A surface rich in alanine and glycine offers a binder few side chains to grip, and charged neighbors make it costly to cover carelessly. The target here, a phasin family protein from a Latescibacteria bacterium, posed both problems: its helices carried small and hydrophobic residues bordered by lysine, arginine and glutamate, with a polar loop at one end. All structures and binding effects described here came from computation, with no laboratory measurement.

Target sequence: MLGVVRRAVLAGIGAGTLVREKVEELIRRGESEQPKFVRDLFARAEEEKKRMEAKVEEAARRALERLQVATKADIEALSKKIDSLARRRGE

Starting minibinder, 86 residues long: MDKSAKEELIVKLLEFEIKLFRLIRALIDDEDFDEELKSLKEMMEKVKSNPKFKEVFKDNPDLKEIFEKFKEVLEIISKFKDILNA

A model of the two together, with the target as the first chain:
Amino acid sequence: MLGVVRRAVLAGIGAGTLVREKVEELIRRGESEQPKFVRDLFARAEEEKKRMEAKVEEAARRALERLQVATKADIEALSKKIDSLARRRGE
Amino acid sequence: MDKSAKEELIVKLLEFEIKLFRLIRALIDDEDFDEELKSLKEMMEKVKSNPKFKEVFKDNPDLKEIFEKFKEVLEIISKFKDILNA
Repeated sequence: MLGVVRRAVLAGIGAGTLVREKVEELIRRGESEQPKFVRDLFARAEEEKKRMEAKVEEAARRALERLQVATKADIEALSKKIDSLARRRGE
Repeated sequence: MDKSAKEELIVKLLEFEIKLFRLIRALIDDEDFDEELKSLKEMMEKVKSNPKFKEVFKDNPDLKEIFEKFKEVLEIISKFKDILNA
């Protein structure tokens, strides 16, 4: 799941960046027959990119929170084991 | 060189991008994305098979690169979907 999402996002953003460059070139060179339509469609694509990025950030934040909880539990378990070992040696 | 065909291809790539980002969001939200995936695959095949775009791709290799990157993303998602349905 996570690896598939990461690969899809990275490839999609890369392709989108290249599309942006071509859209800007098309309009700058005056080669567009429907420049308002193309600009409006590009704006829609940028909004969808932002919504996807926000969703990725939210998913990443949730994953980090789960890792933080697991890390705290691991540290507590290790601390208890160290305390147990230290008590056996001191006693 | 057909300027209208070039613009039409760029419009198709923008439409791919819009649908693709929506598909990725559906994937993240664990929503059903089968119809969107099928729609994108069909659009991809129509662009690939349309002879008017052949000359545009020949004259604009960077547009061909973009098309191939979108194809790569669809393949990634499609393979994942196949695993889910296994």

The binder met the target through its first and fourth helices. Helix 1 ran from E7, at the target loop spanning E31 to Q34, through a hydrophobic middle to D29, beside target K55. Helix 4 followed the target's N-terminal stretch. Each candidate carried a few swaps and was compared with the working design, the best one up to that point. Residues below belong to the binder unless labeled as the target's.

The first candidate, D62L/E65I, left predicted binding about the same. On helix 4, D62 had formed a salt bridge with target K22 while lying near the like charge of target E25. Leucine traded both for nonpolar contact with target L18 and K22, perhaps an even exchange. Position 65 only grazed target L18 in either form. The starting design was kept.

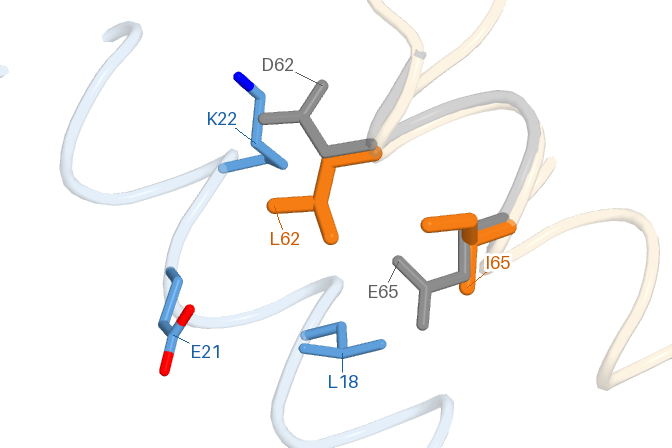
D62L/E65I beside target L18, E21 and K22, with old side chains in gray, new ones in orange and target residues in blue. Only one of the repeated predictions is pictured each time, with dashes for its possible hydrogen bonds; a bond that most other predictions lack is treated as absent in the text.

L27Q/I28V was predicted to weaken binding. Near the end of helix 1, L27 had rested against target V5, whereas glutamine found no steady partner. The shorter valine at 28 kept target K55 but lost target V5 and V56. Thinner hydrophobic coverage probably explained the setback, and neither swap was retained.

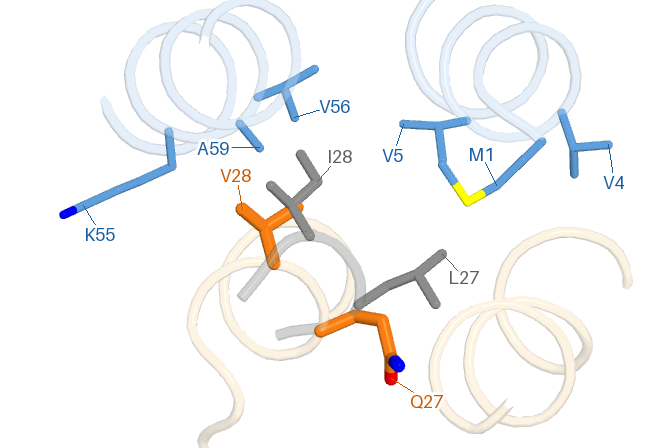
L27Q/I28V with target V5, K55, V56 and A59.

S4K/L14I made the design more likely to bind, by the model. Position 4, early in helix 1, merely brushed target E33 before and after. Isoleucine at 14 kept leucine's contacts with target V23, L41 and F42 but gave up target V19. Its branching may have suited that hydrophobic patch, though the contacts did not clearly explain the gain. Both swaps entered the working design.

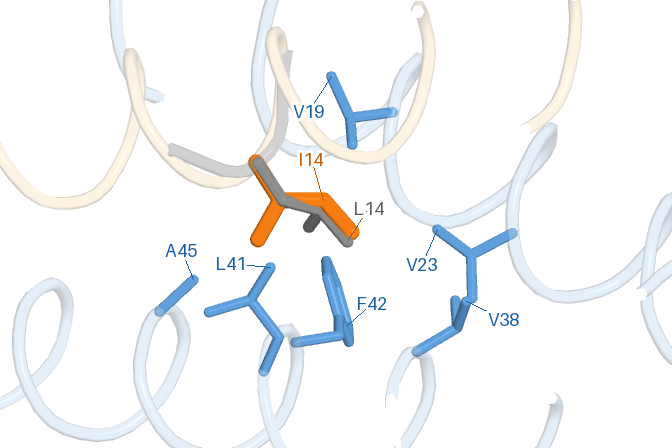
L14I among target V19, V23, L41 and F42.

With E7F/F80I/I83M, predicted binding weakened sharply. E7 had hydrogen-bonded to target S32 and to the backbone of target E33 and Q34. Phenylalanine lay against the loop and target F37 and V38 but could not make those bonds, a plausible source of the loss. On helix 4, position 80 exchanged target M1 for target V5, while 83 stayed unengaged. The candidate was dropped.

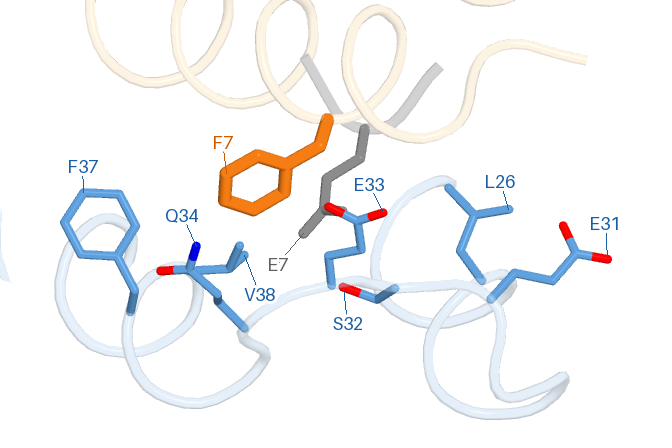
E7F beside target S32, E33, Q34, F37 and V38.

E17L/R25A/K69Y was predicted to strengthen binding. In the middle of helix 1, E17 had touched target A45 and sat near the like charge of target E46. Leucine removed that charge and extended its contacts to target A15, G16 and F42, apparently a better match for a nonpolar patch. Alanine at 25 kept contact with target M52, giving up a salt bridge to target E48 but also escaping the like charge of target R51. On helix 4, tyrosine at 69 retained target A15 and L18 and added a hydrogen bond to the backbone of target A11. No swap could be credited alone, and all three were carried forward.

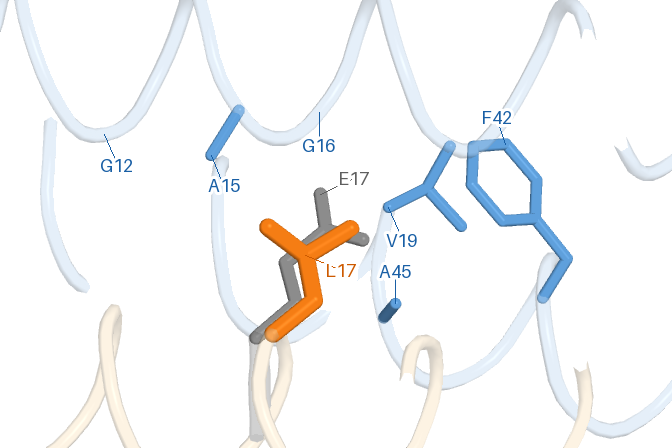
E17L facing target A15, G16, F42 and A45.

The M1S/D62P/I83M candidate was less likely to bind, by the model, and was set aside. Positions 1 and 83 had little or no contact with the target. Proline at 62 still touched target K22 but lost the salt bridge. Since leucine had shed that bridge without a net penalty, proline's constraint on the helix, or its lack of compensating contact, seemed the better explanation.

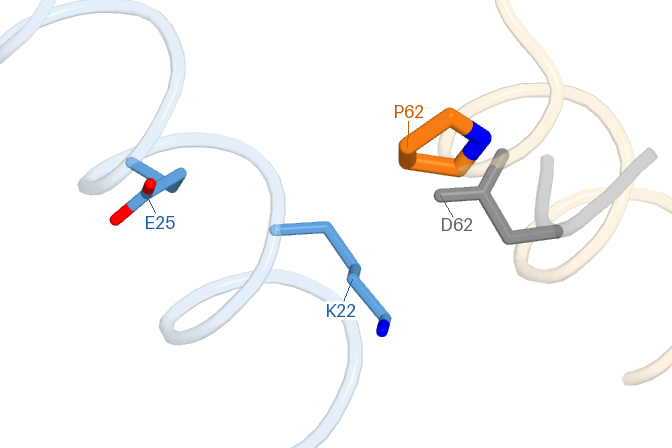
D62P next to target K22 and E25.

I24L/D62P/F80I greatly weakened predicted binding. In the working design, I24 of helix 1 sat among target A8, V9 and M52, and F80 covered target V4, R7 and A8. The candidate could not be placed reliably, so its contacts were unknown. Reshaping both hydrophobic residues while putting proline into helix 4 may have disturbed the fit.

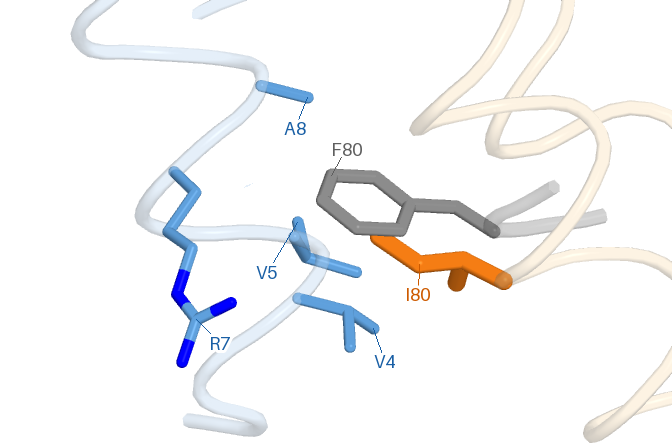
F80I, laid onto the earlier design's pose, near target V4, V5, R7 and A8.

After E7N/I18Y/D29E, the design was far less likely to bind, by the model. The shorter asparagine only skimmed the target loop, without glutamate's hydrogen bonds. Further along helix 1, tyrosine at 18 touched target A45 and E48 where isoleucine had touched target R44 and A45, and E29 preserved the salt bridge to target K55. The binder also shifted as a whole, possibly because its hold on the loop had loosened.

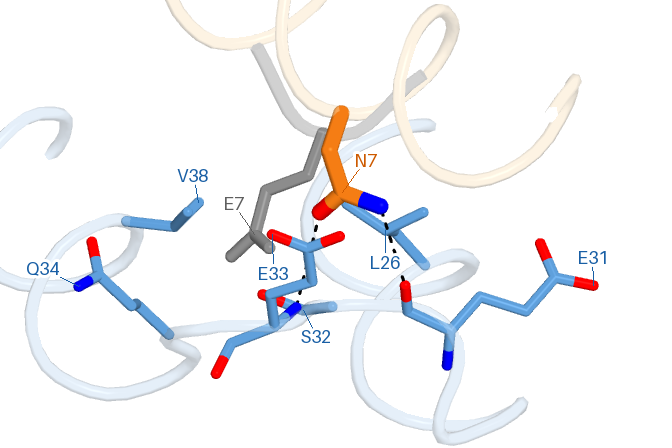
E7N alongside target L26, S32, E33 and Q34.

L13V/F70L/L84K was predicted to weaken binding and was not adopted. L13 on helix 1 and F70 on helix 4 had both reached target V19. Valine at 13 hardly met it, and leucine at 70 kept only target A15, suggesting that the smaller side chains left this patch poorly covered. Lysine at 84 lost only a faint contact with target V5.

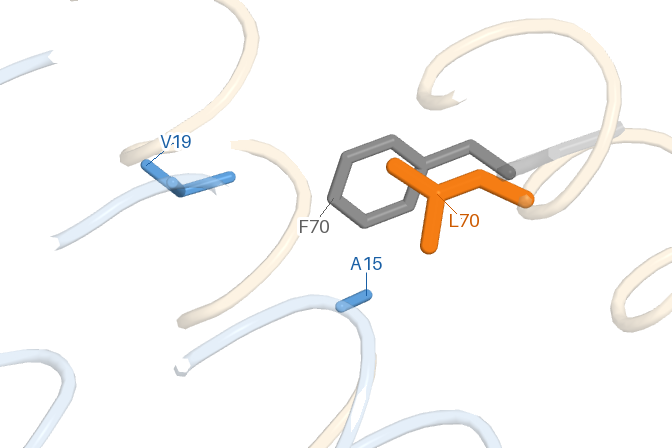
F70L opposite target A15 and V19.

For K3S/E7R/I24Y, the prediction was much weaker binding, with no dependable placement on the target. K3 had leaned on target E31, close to the loop bonds made by E7. Arginine at 7 reversed the charge and replaced a hydrogen-bond acceptor with a donor, while tyrosine may have been too large for the space between target A8, V9 and M52.

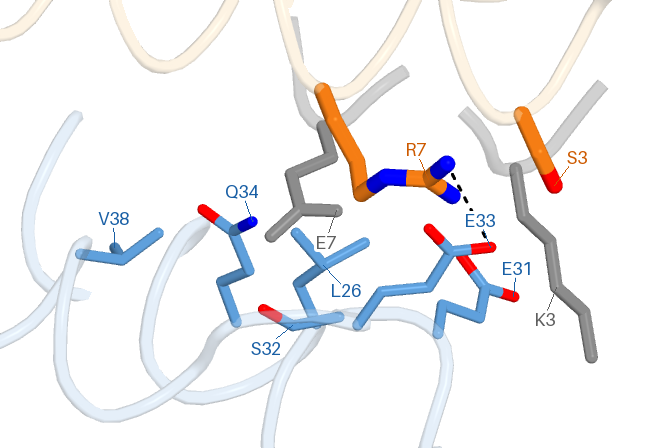
K3S/E7R by target E31, S32, E33 and Q34.

E7F/N60Y left the design much less likely to bind, by the model. Phenylalanine again replaced the loop hydrogen bonds with nonpolar contact. Position 60, in a binder loop and previously unengaged, now reached target L26 and hydrogen-bonded to target E31, while K3 and K6 lost contact with target E31 and L26, respectively. The new interactions apparently could not repay what was lost.

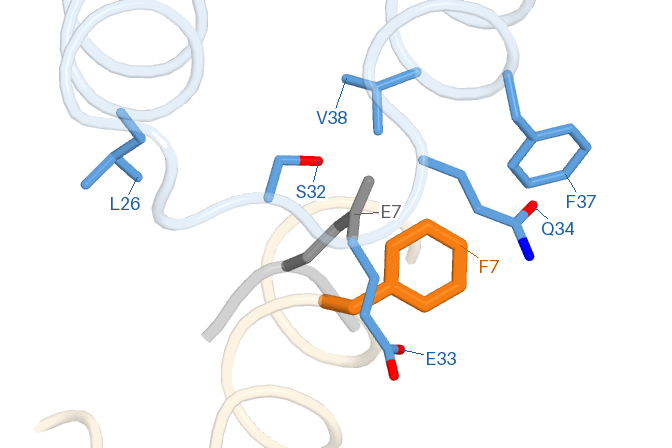
E7F with target E33, Q34, F37 and V38.

K6E/L17K/F21Y brought a large drop in predicted binding, and the complex was too uncertain to interpret. K6 had formed a salt bridge with target E31, which glutamate would tend to repel. Lysine at 17 returned a charge to the nonpolar patch. F21, a turn further along helix 1, had nestled among target G12, A45, E48, K49 and M52, where an added hydroxyl might have lacked room.

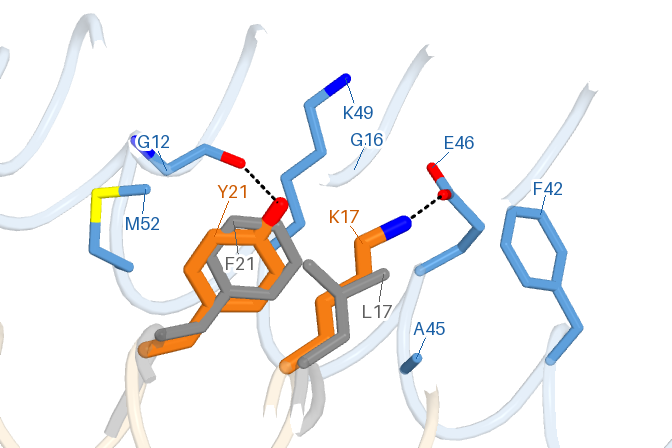
L17K/F21Y amid target G12, G16, F42, A45, K49 and M52.

E7L/L17A was predicted to weaken binding severely, and no trustworthy arrangement emerged. Leucine's side chain could not hydrogen-bond to the target loop, and alanine was probably too short to span the gap between target A15 and F42 as L17 had. Either swap, or both, could have been responsible.

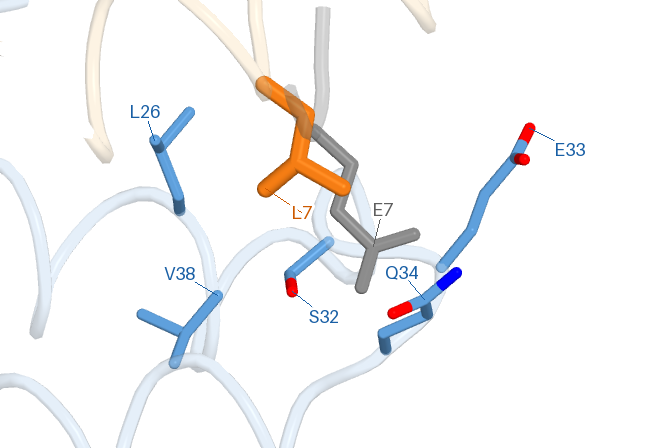
E7L near target L26, S32, E33 and Q34.

The I14F/R22E/I28Y candidate was far less likely to bind, by the model, and its position was unresolved. Aromatic rings may have crowded the sites that the isoleucines had filled, around target V23, L41 and F42 and around target K55, V56 and A59. Between them on helix 1, R22 had formed a salt bridge with target E48, an attraction that glutamate would turn into repulsion.

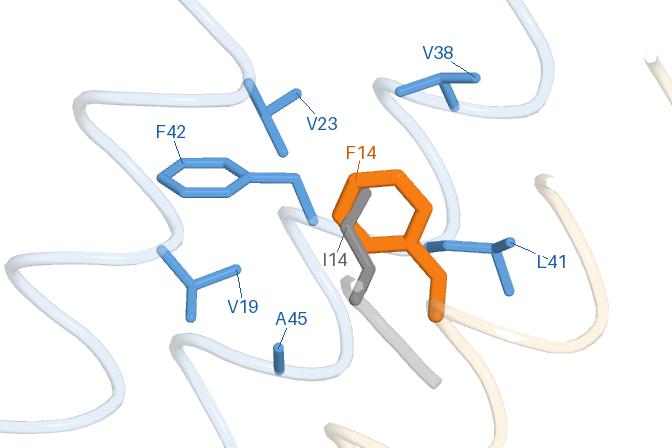
I14F surrounded by target V19, V23, V38, L41 and F42.

L20A/F21W also weakened predicted binding greatly, leaving no reliable view of the new contacts. L20 had only brushed target G12 and A15, so trimming it may have mattered more to the binder's own packing. Tryptophan perhaps overfilled the space that F21 had occupied between target G12 and M52.

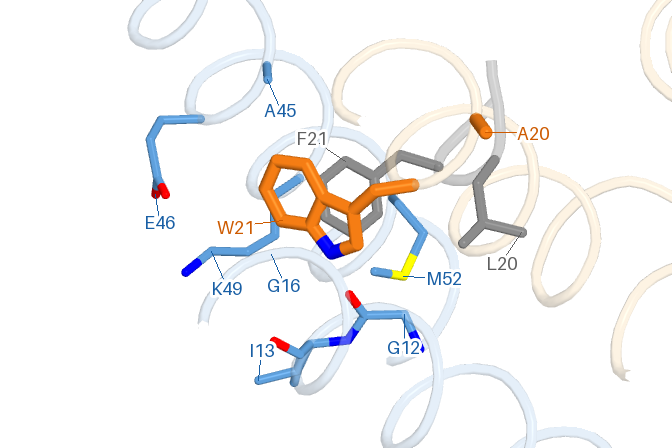
L20A/F21W, laid onto the earlier design's pose, with target G12, A45, K49 and M52.

With E7N/A25W/D29Q, binding became much less likely, by the model, and the binder's placement was uncertain. Asparagine had already failed to reproduce the loop bonds of E7. Here it came with a bulky ring where A25 had touched target M52, and with a neutral glutamine unable to keep the salt bridge to target K55. Their effects could not be separated.

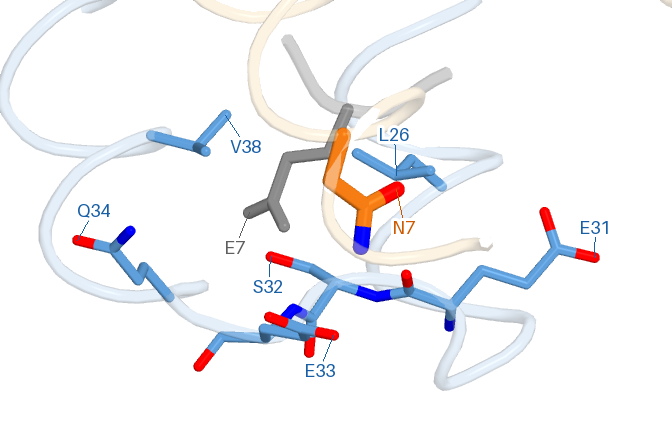
E7N, laid onto the earlier design's pose, beside target S32, E33 and Q34.

V11L/L13I/L17Y was predicted to weaken binding by a wide margin. On helix 1, leucine at 11 kept target F37 and added target V38, while isoleucine at 13 kept target V19. Tyrosine at 17 gained a hydrogen bond to target E46 but lost target A15, and nearby F21 lost target A45. The ring may have unsettled the central packing, though these modest changes only partly explained so large a loss.

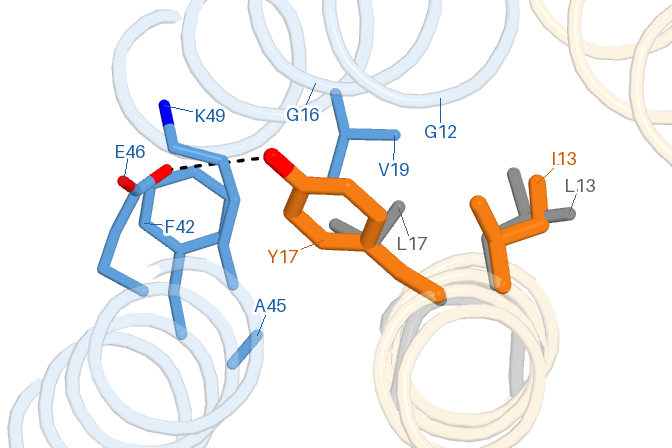
L13I/L17Y near target G16, V19, F42, A45 and E46.

D62E/L63A made the design far less likely to bind, by the model. Glutamate at 62 preserved both the salt bridge to target K22 and the nearby like charge of target E25, but no longer lay snugly against the lysine. Alanine at 63 lost its contact with target K22 altogether. Nonpolar contact there, or leucine's support of helix 4, may have mattered more than the charge pair.

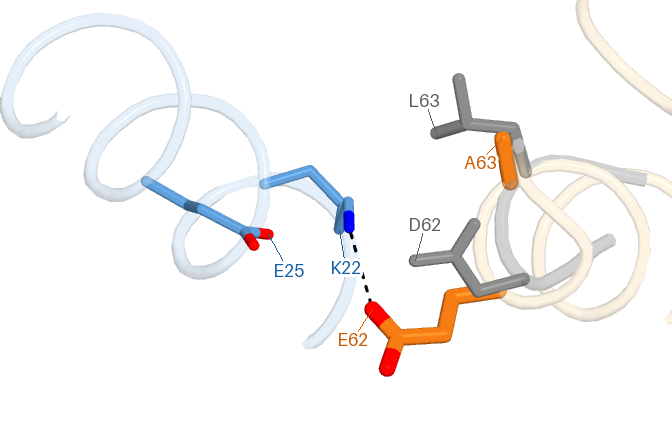
D62E/L63A facing target K22 and E25.

K3T/L17F/F80R gave much weaker predicted binding. Threonine at 3 still touched target E31. Phenylalanine at 17, like tyrosine, missed target A15, and F21 again lost target A45, hinting that a ring fitted poorly even without a hydroxyl. Arginine at 80 touched target M1 and V4 but left target R7 and A8, possibly repelled by the target's arginine. The working design stayed as it was.

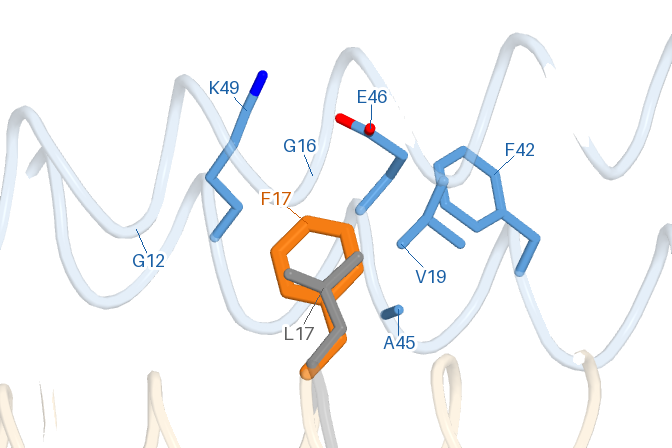
L17F among target G16, V19, F42 and A45.

The best design overall therefore carried S4K/L14I/E17L/R25A/K69Y. It was far more likely to bind than the starting design, by the model, and its interface was predicted with confidence.

Final sequence: MDKKAKEELIVKLIEFLIKLFRLIAALIDDEDFDEELKSLKEMMEKVKSNPKFKEVFKDNPDLKEIFEYFKEVLEIISKFKDILNA

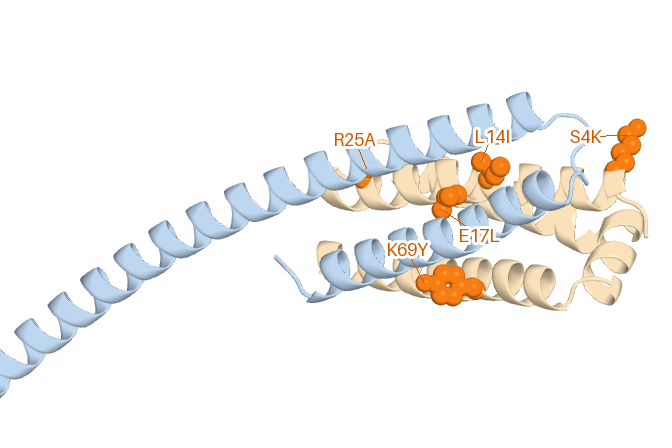
The whole final complex, with the target in pale blue, the binder in pale orange and side chains that differ from the start as orange spheres.

Taken together, the predictions favored a closely fitted hydrophobic stripe on helix 1, anchored at one end by glutamate at 7 hydrogen-bonding to the target loop. Along that stripe they favored isoleucine at 14, leucine at 17, phenylalanine at 21 and isoleucine at 24 and 28, with alanine accepted at 25. On helix 4 they favored L63, F70 and F80 for nonpolar coverage, and tyrosine at 69 reaching the target backbone. K6, R22 and D29 supplied salt bridges to target E31, E48 and K55, whereas the bridges made by R25 and D62 appeared replaceable.

Because swaps always came in groups, these preferences remained inferences. The predictions argued most consistently against replacing E7 and against charged, very small or aromatic residues at 17. They also disfavored added bulk at 14, 21, 24 and 28, and smaller side chains at 13, 28, 63 and 70. Modelled binding was best served by nonpolar side chains sized to the target's helical surface, with polar groups placed where a partner could meet them.